The binder covered a largely hydrophobic surface of a glutathione S-transferase from the Panicoideae grasses, made up of a short strand near the start of the chain and a neighbouring group of helices and loops. All structures and binding effects described here were computed, and none was measured.

Target sequence: MPVLLHGGRPVCESLVIVQYVDEAFAGAGPRILPIDPYDRAVHRFWAEYADAKLPTVLRTLRGMIDGDKAEAAKQVAAALGQLEEAFAGCSKGRHFFAGDDVGFLDIVLGSYVGWFRAAELVTGQPVLDETRTPRLAAWAARFCAHDAVRDVKPDPVRLVEFGEALRAALAANASRP

Starting minibinder, 77 residues: MKVTIILTIDPETGESTVVIEITDEVGIDELILIFIFLLGFEEEIPKPFVEKQAKKLKLGPPTEIKNDDGTVTFIYR

In silico complex, binder last:
Amino acid sequence: MPVLLHGGRPVCESLVIVQYVDEAFAGAGPRILPIDPYDRAVHRFWAEYADAKLPTVLRTLRGMIDGDKAEAAKQVAAALGQLEEAFAGCSKGRHFFAGDDVGFLDIVLGSYVGWFRAAELVTGQPVLDETRTPRLAAWAARFCAHDAVRDVKPDPVRLVEFGEALRAALAANASRP
Amino acid sequence: MKVTIILTIDPETGESTVVIEITDEVGIDELILIFIFLLGFEEEIPKPFVEKQAKKLKLGPPTEIKNDDGTVTFIYR
């Protein structure tokens, strides 16, 4: 679990950390959360939705934990269908969830794009599918091309290699006397 | 430097923790980089990915510390 230290004081939980930094450095640049309280509540909801729905099913698809891969694929598709509609509502016709530029919800969901691609590599099946979720597919391309993201985003091939290496290490430790 | 990455690895289990220290205000580009790093991984973050992010933040090579409990800490400044 990541920890942020600011002034020697810890802030835990990734979604809490992101919002803390937005609030703590509000004077340093544009806010990443919407200014309108209702829009802000909606973006927070979808961030929590993604965090609740995606991590476990993506690990199941990639073979990192035991589970029904066909069911996990259906669950990911259903979650992305909901997020497709969320994009239409949140973006208001613009390029990102936050509008004209990357904001809070874009960062939260964008952190999964590498893992969607890693799951596609492992399964041979689409996850972020242009035909089912065209808005999210186009959004993901724009997010990955963004100047602040392009050079720091994880490479899906390396994410697959990491999973394989981790499984091998855990298997070796489980077999030790 | 505004950002320090502190990676601690238990060599027996392979478990790792990452602490990000911020000592000054950061801009939106640094925020995005930090958040992609923090949100893109579970509790176990491999050292090569930490080093990739440290390089993007233009941090130097790590200082290595062997802790009394057998874990190893890498500090990127």
């Amino acid at each position: 679990m990541p920890v942020l230290l600011h002034g020697g004081r810890p802030v835990c939980e990734s979604l809490v950390i992101v919002q803390y930094v937005d609030e703590a450095f509000a004077g340093a640049g544009p806010r990443i959360l919407p200014i309108d309280p209702y829009d802000r509540a909606v973006h927070r909801f979808w961030a929590e939705y993604a965090d609740a729905k995606l991590p476990t099913v993506l690990r199941t698809l990639r073979g990192m934990i035991d589970g029904d891969k066909a069911e996990a694929a259906k669950q990911v598709a259903a979650a992305l269908g909901q997020l497709e509609e969320a994009f239409a509502g949140c973006s208001k016709g613009r390029h990102f969830f936050a509008g004209d530029d990357v904001g809070f919800l874009d960062i939260v969901l964008g952190s999964y794009v590498g893992w969607f691609r890693a799951a596609e590599l492992v399964t041979g099946q689409p996850v972020l599918d242009e035909t089912r979720t065209p808005r999210l597919a186009a959004w993901a391309a724009r997010f990955c091309a963004h100047d602040a993201v392009r050079d720091v985003k994880p490479d899906p091939v390396r994410l697959v290699e990491f999973g394989e290496a981790l499984r091998a290490a855990l298997a070796a430790n489980a077999s030790r006397p | 430097m505004k950002v320090t990455i502190i990676l601690t690895i238990d060599p027996e289990t392979g478990e790792s923790t990452v602490v990000i220290e911020i000592t000054d205000e950061v801009g939106i580009d640094e925020l995005i980089l930090i958040f992609i790093f923090l949100l893109g991984f579970e509790e176990e973050i491999p050292k090569p990915f930490v080093e990739k992010q440290a390089k993007k933040l233009k941090l130097g090579p790590p200082t290595e510390i062997k802790n009394d409990d057998g874990t190893v800490t890498f500090i990127y400044r």

In the starting model, the binder's second strand paired with target V3 and L5, its first helix lay across target V18, V21 and I107, and its second helix reached target V152 and F162. Each trial was compared with the incumbent, the best design up to that point.

## Trial 1: T13V/I22V/E25K/I28L

The predicted effect of T13V/I22V/E25K/I28L was neutral, so the starting design remained the incumbent. Binder V22 kept the backbone hydrogen bond to target L5 and the packing against target L4 and F25, as suits another strand-favouring, branched side chain. Binder residue 25 moved from target F25 to A28, while binder positions 13 and 28 had little contact afterwards.

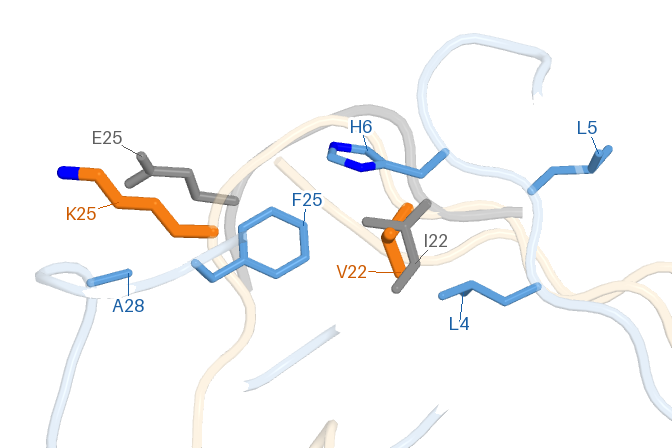
I22V and E25K near target L4, L5, F25 and A28, with old side chains gray, new ones orange and target residues blue. These views use one predicted model apiece and draw its polar contacts as dashes; the text counts only contacts that most of the models share.

## Trial 2: E25D/L38T/E43N/E44G

E25D/L38T/E43N/E44G had a positive predicted effect and was carried forward. Binder T38 still touched target P2, as leucine had, and added a hydrogen bond to target S14. Binder N43 reached target L166, whereas binder D25 and G44 only grazed the surface. Placing a hydroxyl beside a serine plausibly helped, although no substitution was tested alone.

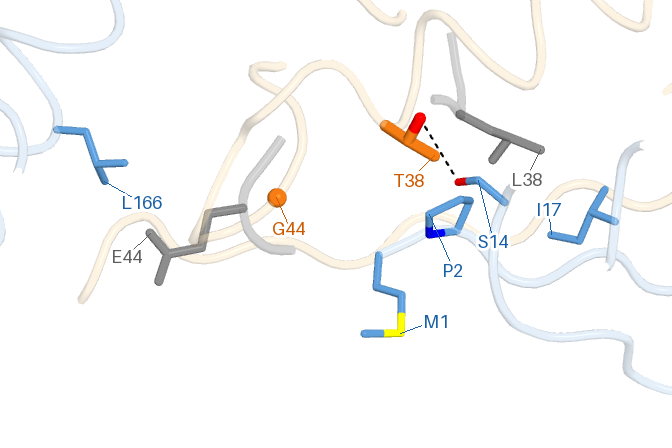
L38T and E44G with target M1, P2, S14, I17 and L166.

## Trial 3: V26L/F35A

For V26L/F35A the predicted effect was positive, and both substitutions joined the incumbent. Binder L26 kept valine's contact with target F25 and added a backbone hydrogen bond to it. Binder A35 touched target V18 and I107, where phenylalanine had reached only the former. The smaller side chain may have let the helix settle better, but its share cannot be separated from leucine's.

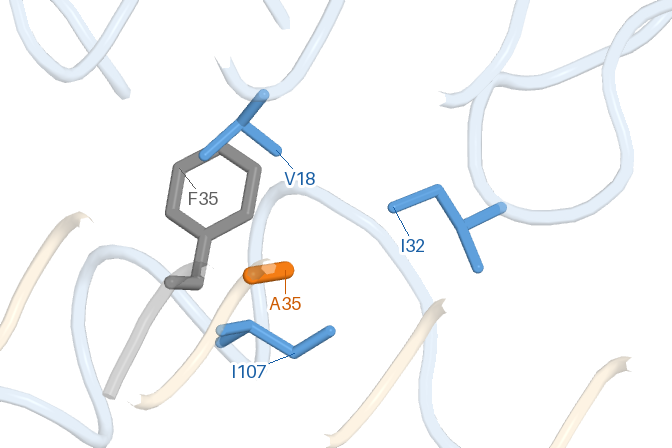
F35A beside target V18, I32 and I107, with the old binder laid onto the new pose.

## Trial 4: E21K/T38V

E21K/T38V was neutral in its predicted effect and was not kept. Binder residue 21 rested on target L5 with either charge. Binder V38, similar in shape to threonine, preserved the packing against target P2, S14, I17 and V18, suggesting that fit mattered more here than the hydroxyl.

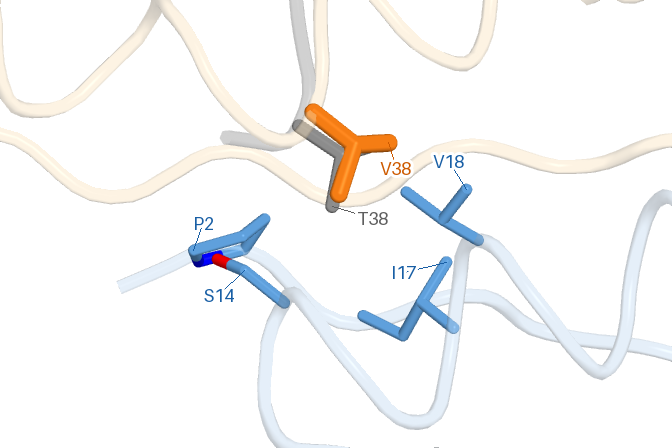
T38V among target P2, S14, I17 and V18.

## Trial 5: V18Y/N43V

With V18Y/N43V, the predicted effect was again neutral and the incumbent stood. Binder Y18 retained the contact with target P2 and the hydrogen bond to target V3, which needed only backbone atoms. Binder V43 lost asparagine's backbone hydrogen bond to target W115, without an evident net cost.

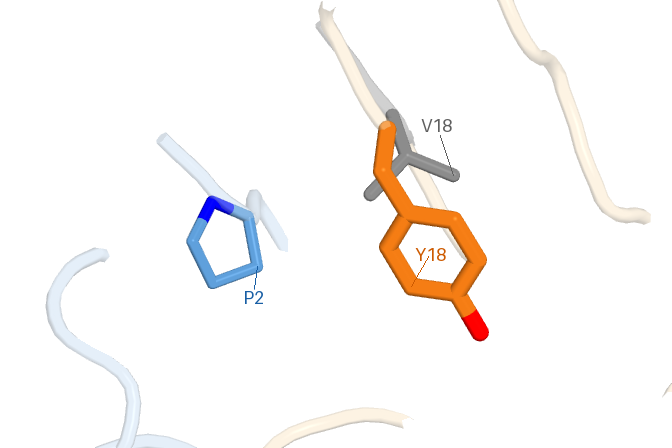
V18Y next to target P2.

## Trial 6: I32F

I32F produced no appreciable predicted effect and was set aside. Isoleucine had touched target I107 and A148, and phenylalanine touched target V102 and A148. Binder I36 picked up target I107, while the loop before the helix lost contacts with target F25. The ring seemed to redistribute packing without improving it.

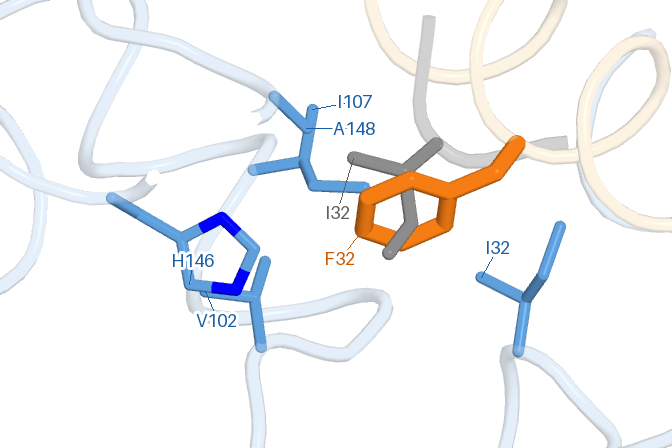
Binder I32F near target I32, V102, I107 and A148.

## Trial 7: L33A/I36L

The pair L33A/I36L gave a neutral predicted effect, leaving the incumbent in place. Alanine at binder position 33 largely withdrew from target V152, while binder L36 added target I107, S111 and F143 to the existing V149 contact. A loss and a gain may have cancelled, or both may have been minor.

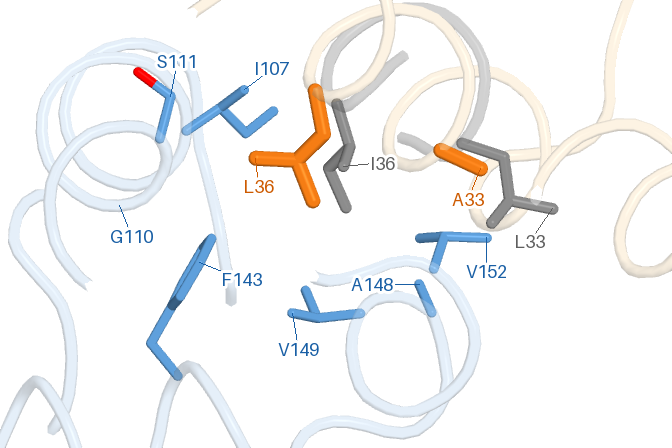
L33A and I36L facing target I107, S111, F143, V149 and V152.

## Trial 8: E42D

On its own, E42D had a positive predicted effect and entered the incumbent. Glutamate had leaned against target P2, whereas aspartate formed a hydrogen bond to the backbone of target M1. The charge was unchanged, so the shorter side chain probably placed its carboxylate better at the start of the target chain. Packing also shifted around binder I32, L33 and I36.

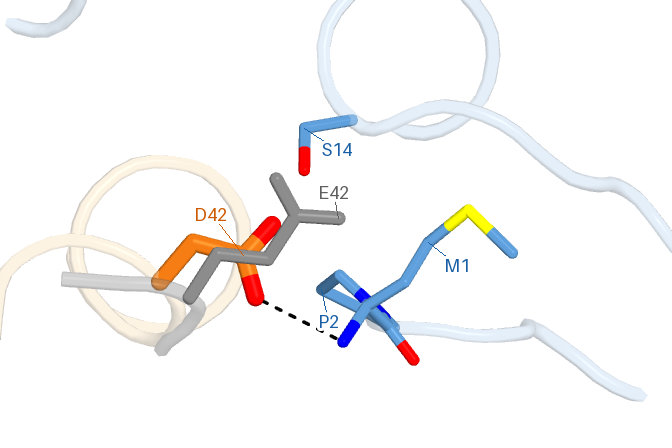
E42D beside target M1, P2 and S14.

## Trial 9: I28V/D42Q

The predicted effect of I28V/D42Q was negative, and the pair was dropped. Binder V28 no longer reached target R31. Binder Q42 traded the hydrogen bond to target M1 for packing against target P2 and S14. This agreed with a preference for a short acid at position 42, though either substitution could have caused the decline.

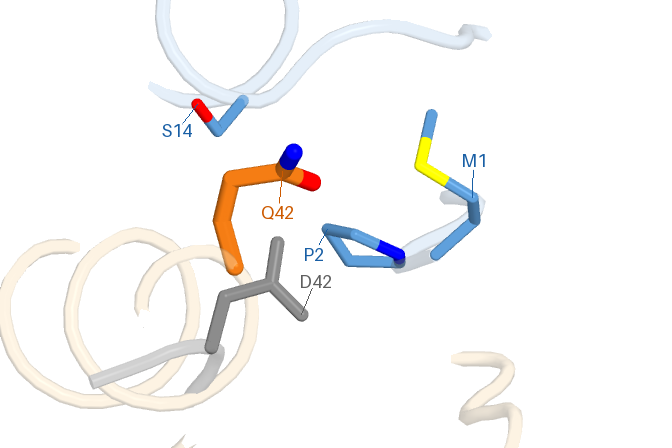
D42Q with target M1, P2 and S14.

## Trial 10: T17D/I45L

T17D/I45L left predicted binding about the same and was not adopted. Binder residue 17 merely brushed target M1 in either form. Binder L45 kept target L159 but exchanged target R158 and F162 for W115 and P154. This broad, mostly nonpolar patch apparently accommodated either isomer.

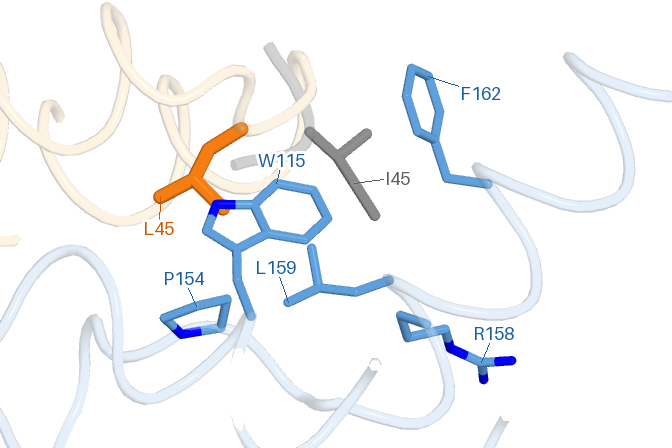
I45L among target W115, P154, R158, L159 and F162.

## Trial 11: L31M

L31M had a negative predicted effect, so leucine stayed. Leucine had contacted target V21, A26 and R31, while methionine lay against target V21, D22, F25 and I32. Binder L26 also lost its backbone hydrogen bond to target F25. Giving up target R31 and disturbing the adjacent loop may have outweighed the new contacts.

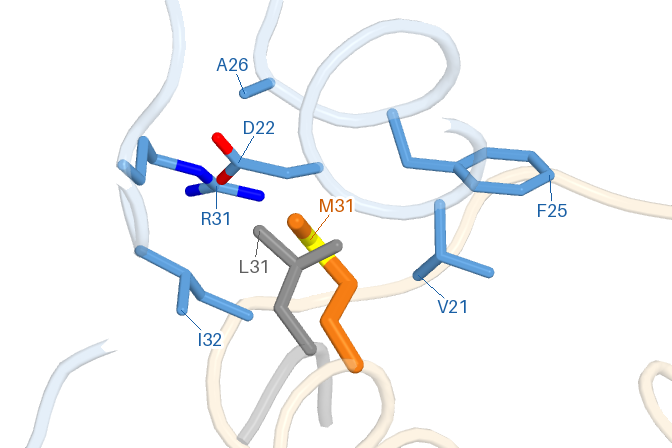
L31M near target V21, D22, F25, A26, R31 and I32.

## Trial 12: D25N/L39Q/F41N/K56R

For D25N/L39Q/F41N/K56R the predicted effect was strongly negative, and nothing was kept. Binder L39 had nestled among target S14, L15, V18, I107 and V108. Glutamine instead made hydrogen bonds to target S14, Y112 and W115. Binder N41 lost phenylalanine's contact with target P2, and binder R56 lost lysine's salt bridge to target D151, while binder N25 stayed on target F25. New hydrogen bonds probably could not repay the lost hydrophobic burial, but the pose shifted and no single cause was isolated.

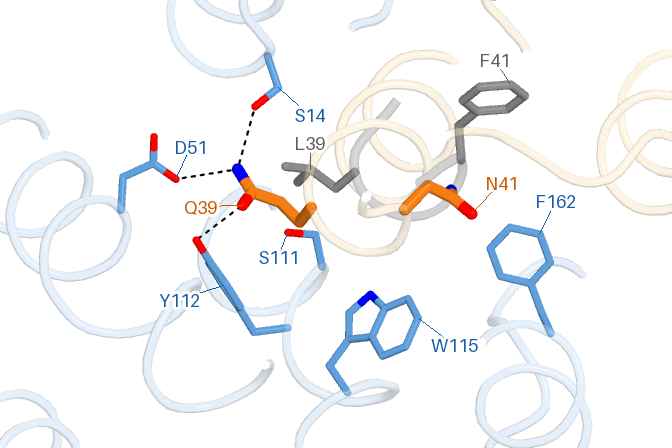
L39Q and F41N with target S14, S111, Y112, W115 and F162, the old binder laid onto the new pose.

## Trial 13: L26D

A large negative predicted effect followed from L26D alone, and the incumbent held. Leucine had supplied both packing and a backbone hydrogen bond to target F25, but aspartate made no lasting contact. Binder I28 and L31 also let go of target R31. A small charged group is a poor partner for an aromatic face, and it likely loosened this end of the interface.

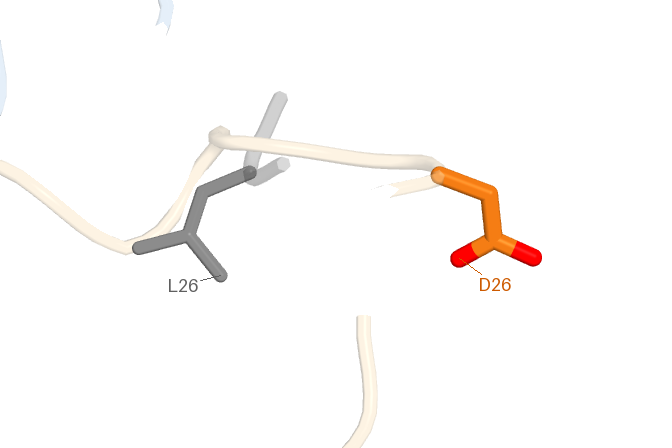
L26D, with the old binder laid onto the new pose and no target residue near enough to draw.

## Trial 14: I36M

I36M was strongly negative in its predicted effect and was discarded. Isoleucine had sat against target I107 and A148, whereas methionine extended to target G110, S111 and F143. Further along the helix, binder I28 and L31 lost target R31. Leucine had reached some of the same residues without a net penalty in trial 7, so methionine's length and flexibility were the likelier problem.

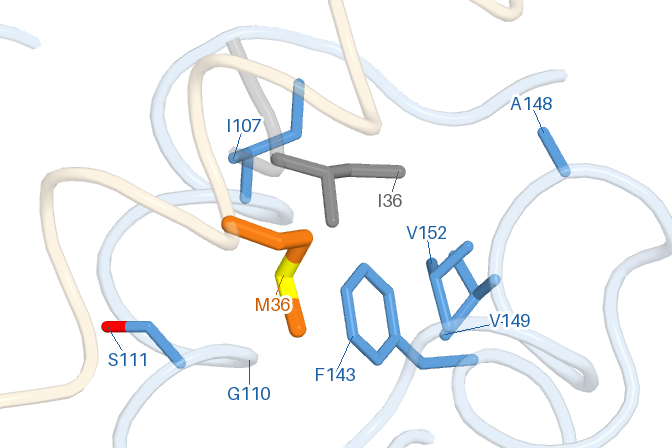
I36M among target I107, G110, S111, F143 and A148.

## Trial 15: E12Q/L31E

The predicted effect of E12Q/L31E was positive, making this the new incumbent. Binder E31 kept leucine's contact with target V21 and formed a salt bridge with target R31, despite the nearby negative charge of target D22. The backbone of binder L26 switched its hydrogen bond from target F25 to R31. Binder Q12 only skimmed target A169 and N173, so the salt bridge was the more plausible explanation, although it was not isolated.

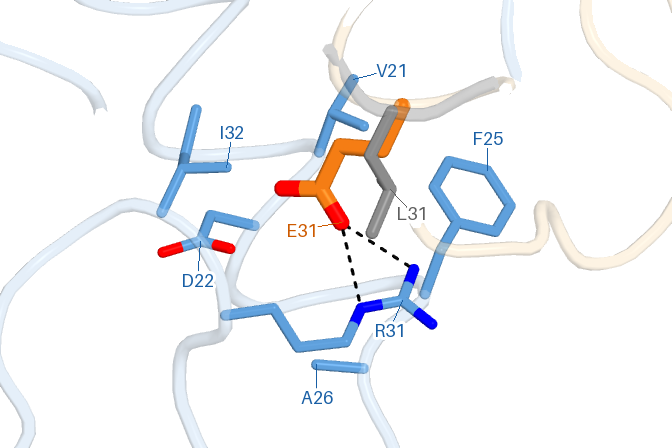
L31E beside target V21, D22, F25 and R31.

## Trial 16: E31L/I36L

E31L/I36L gave a negative predicted effect and was not retained. Restoring leucine at binder position 31 replaced the salt bridge to target R31 with simple packing. Binder L36 kept target I107 but exchanged target A148 for F143 and V149. Since I36L had been tolerated in another combination, the lost charge pair was the likelier cause.

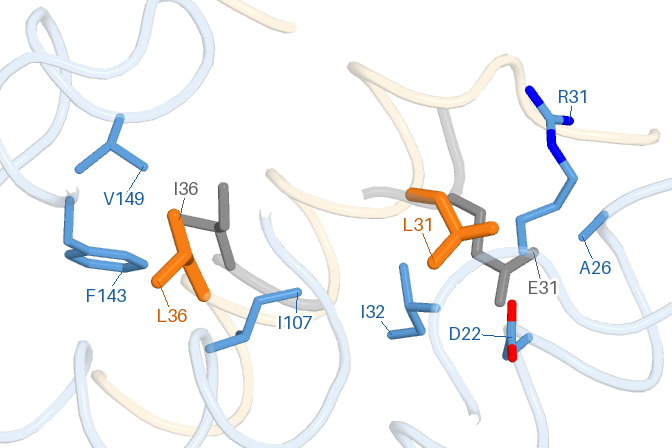
E31L and I36L with target D22, R31, I107, F143 and V149.

## Trial 17: A35F/T38I

With A35F/T38I the predicted effect was strongly negative, and the incumbent was unchanged. Binder F35 added target V21 and I32 to alanine's contacts, while binder I38 lost target P2 and the backbone hydrogen bond to target S14. Binder I32, L33 and I36 each gave up a contact too. Together, the bulkier side chains may have propped the helix away from its seat.

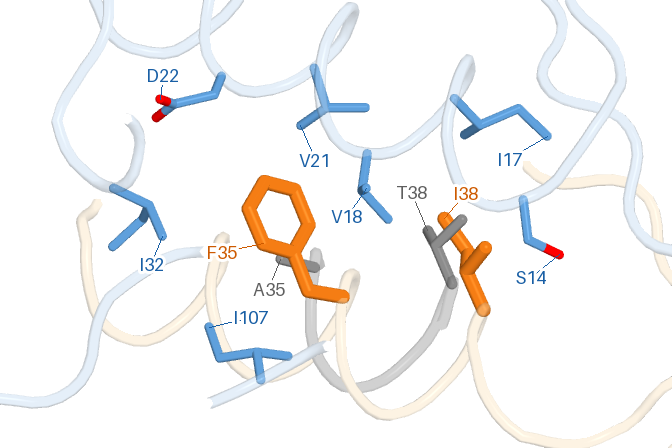
A35F and T38I against target S14, I17, V18, V21, I32 and I107.

## The resulting design

The best design overall came from trial 15, and its predicted binding was far better than that of the start. It carried E12Q/E25D/V26L/L31E/F35A/L38T/E42D/E43N/E44G.

Final sequence: MKVTIILTIDPQTGESTVVIEITDDLGIDEEILIAIFTLGFDNGIPKPFVEKQAKKLKLGPPTEIKNDDGTVTFIYR

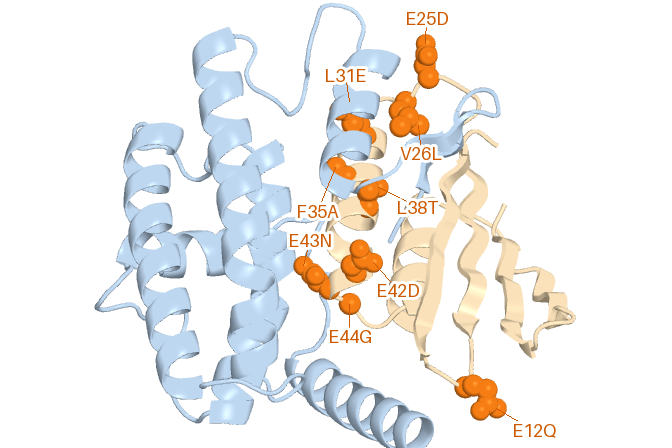
The whole final complex, with the target pale blue, the binder pale orange and side chains that differ from the start as orange spheres.

## What this target wanted from a binder

The predictions favoured a binder strand, through positions 18 to 22, paired with target V3 and L5, alongside a closely fitted helix. On that helix they favoured small side chains at 35 and 38 (alanine, and threonine or valine), isoleucine at 36, and leucine at 39 against the hydrophobic patch around target V18 and I107. Around this core they favoured binder leucine at 26 on target F25, glutamate at 31 facing target R31, aspartate at 42 by the backbone of target M1, and lysine at 56 near target D151.

Taken singly, the binder substitutions to avoid were aspartate at 26 and methionine at 31 or 36. With less certainty, because they were tested in combination, the predictions also argued against added bulk at 35 and 38 and polar side chains at 39 and 41.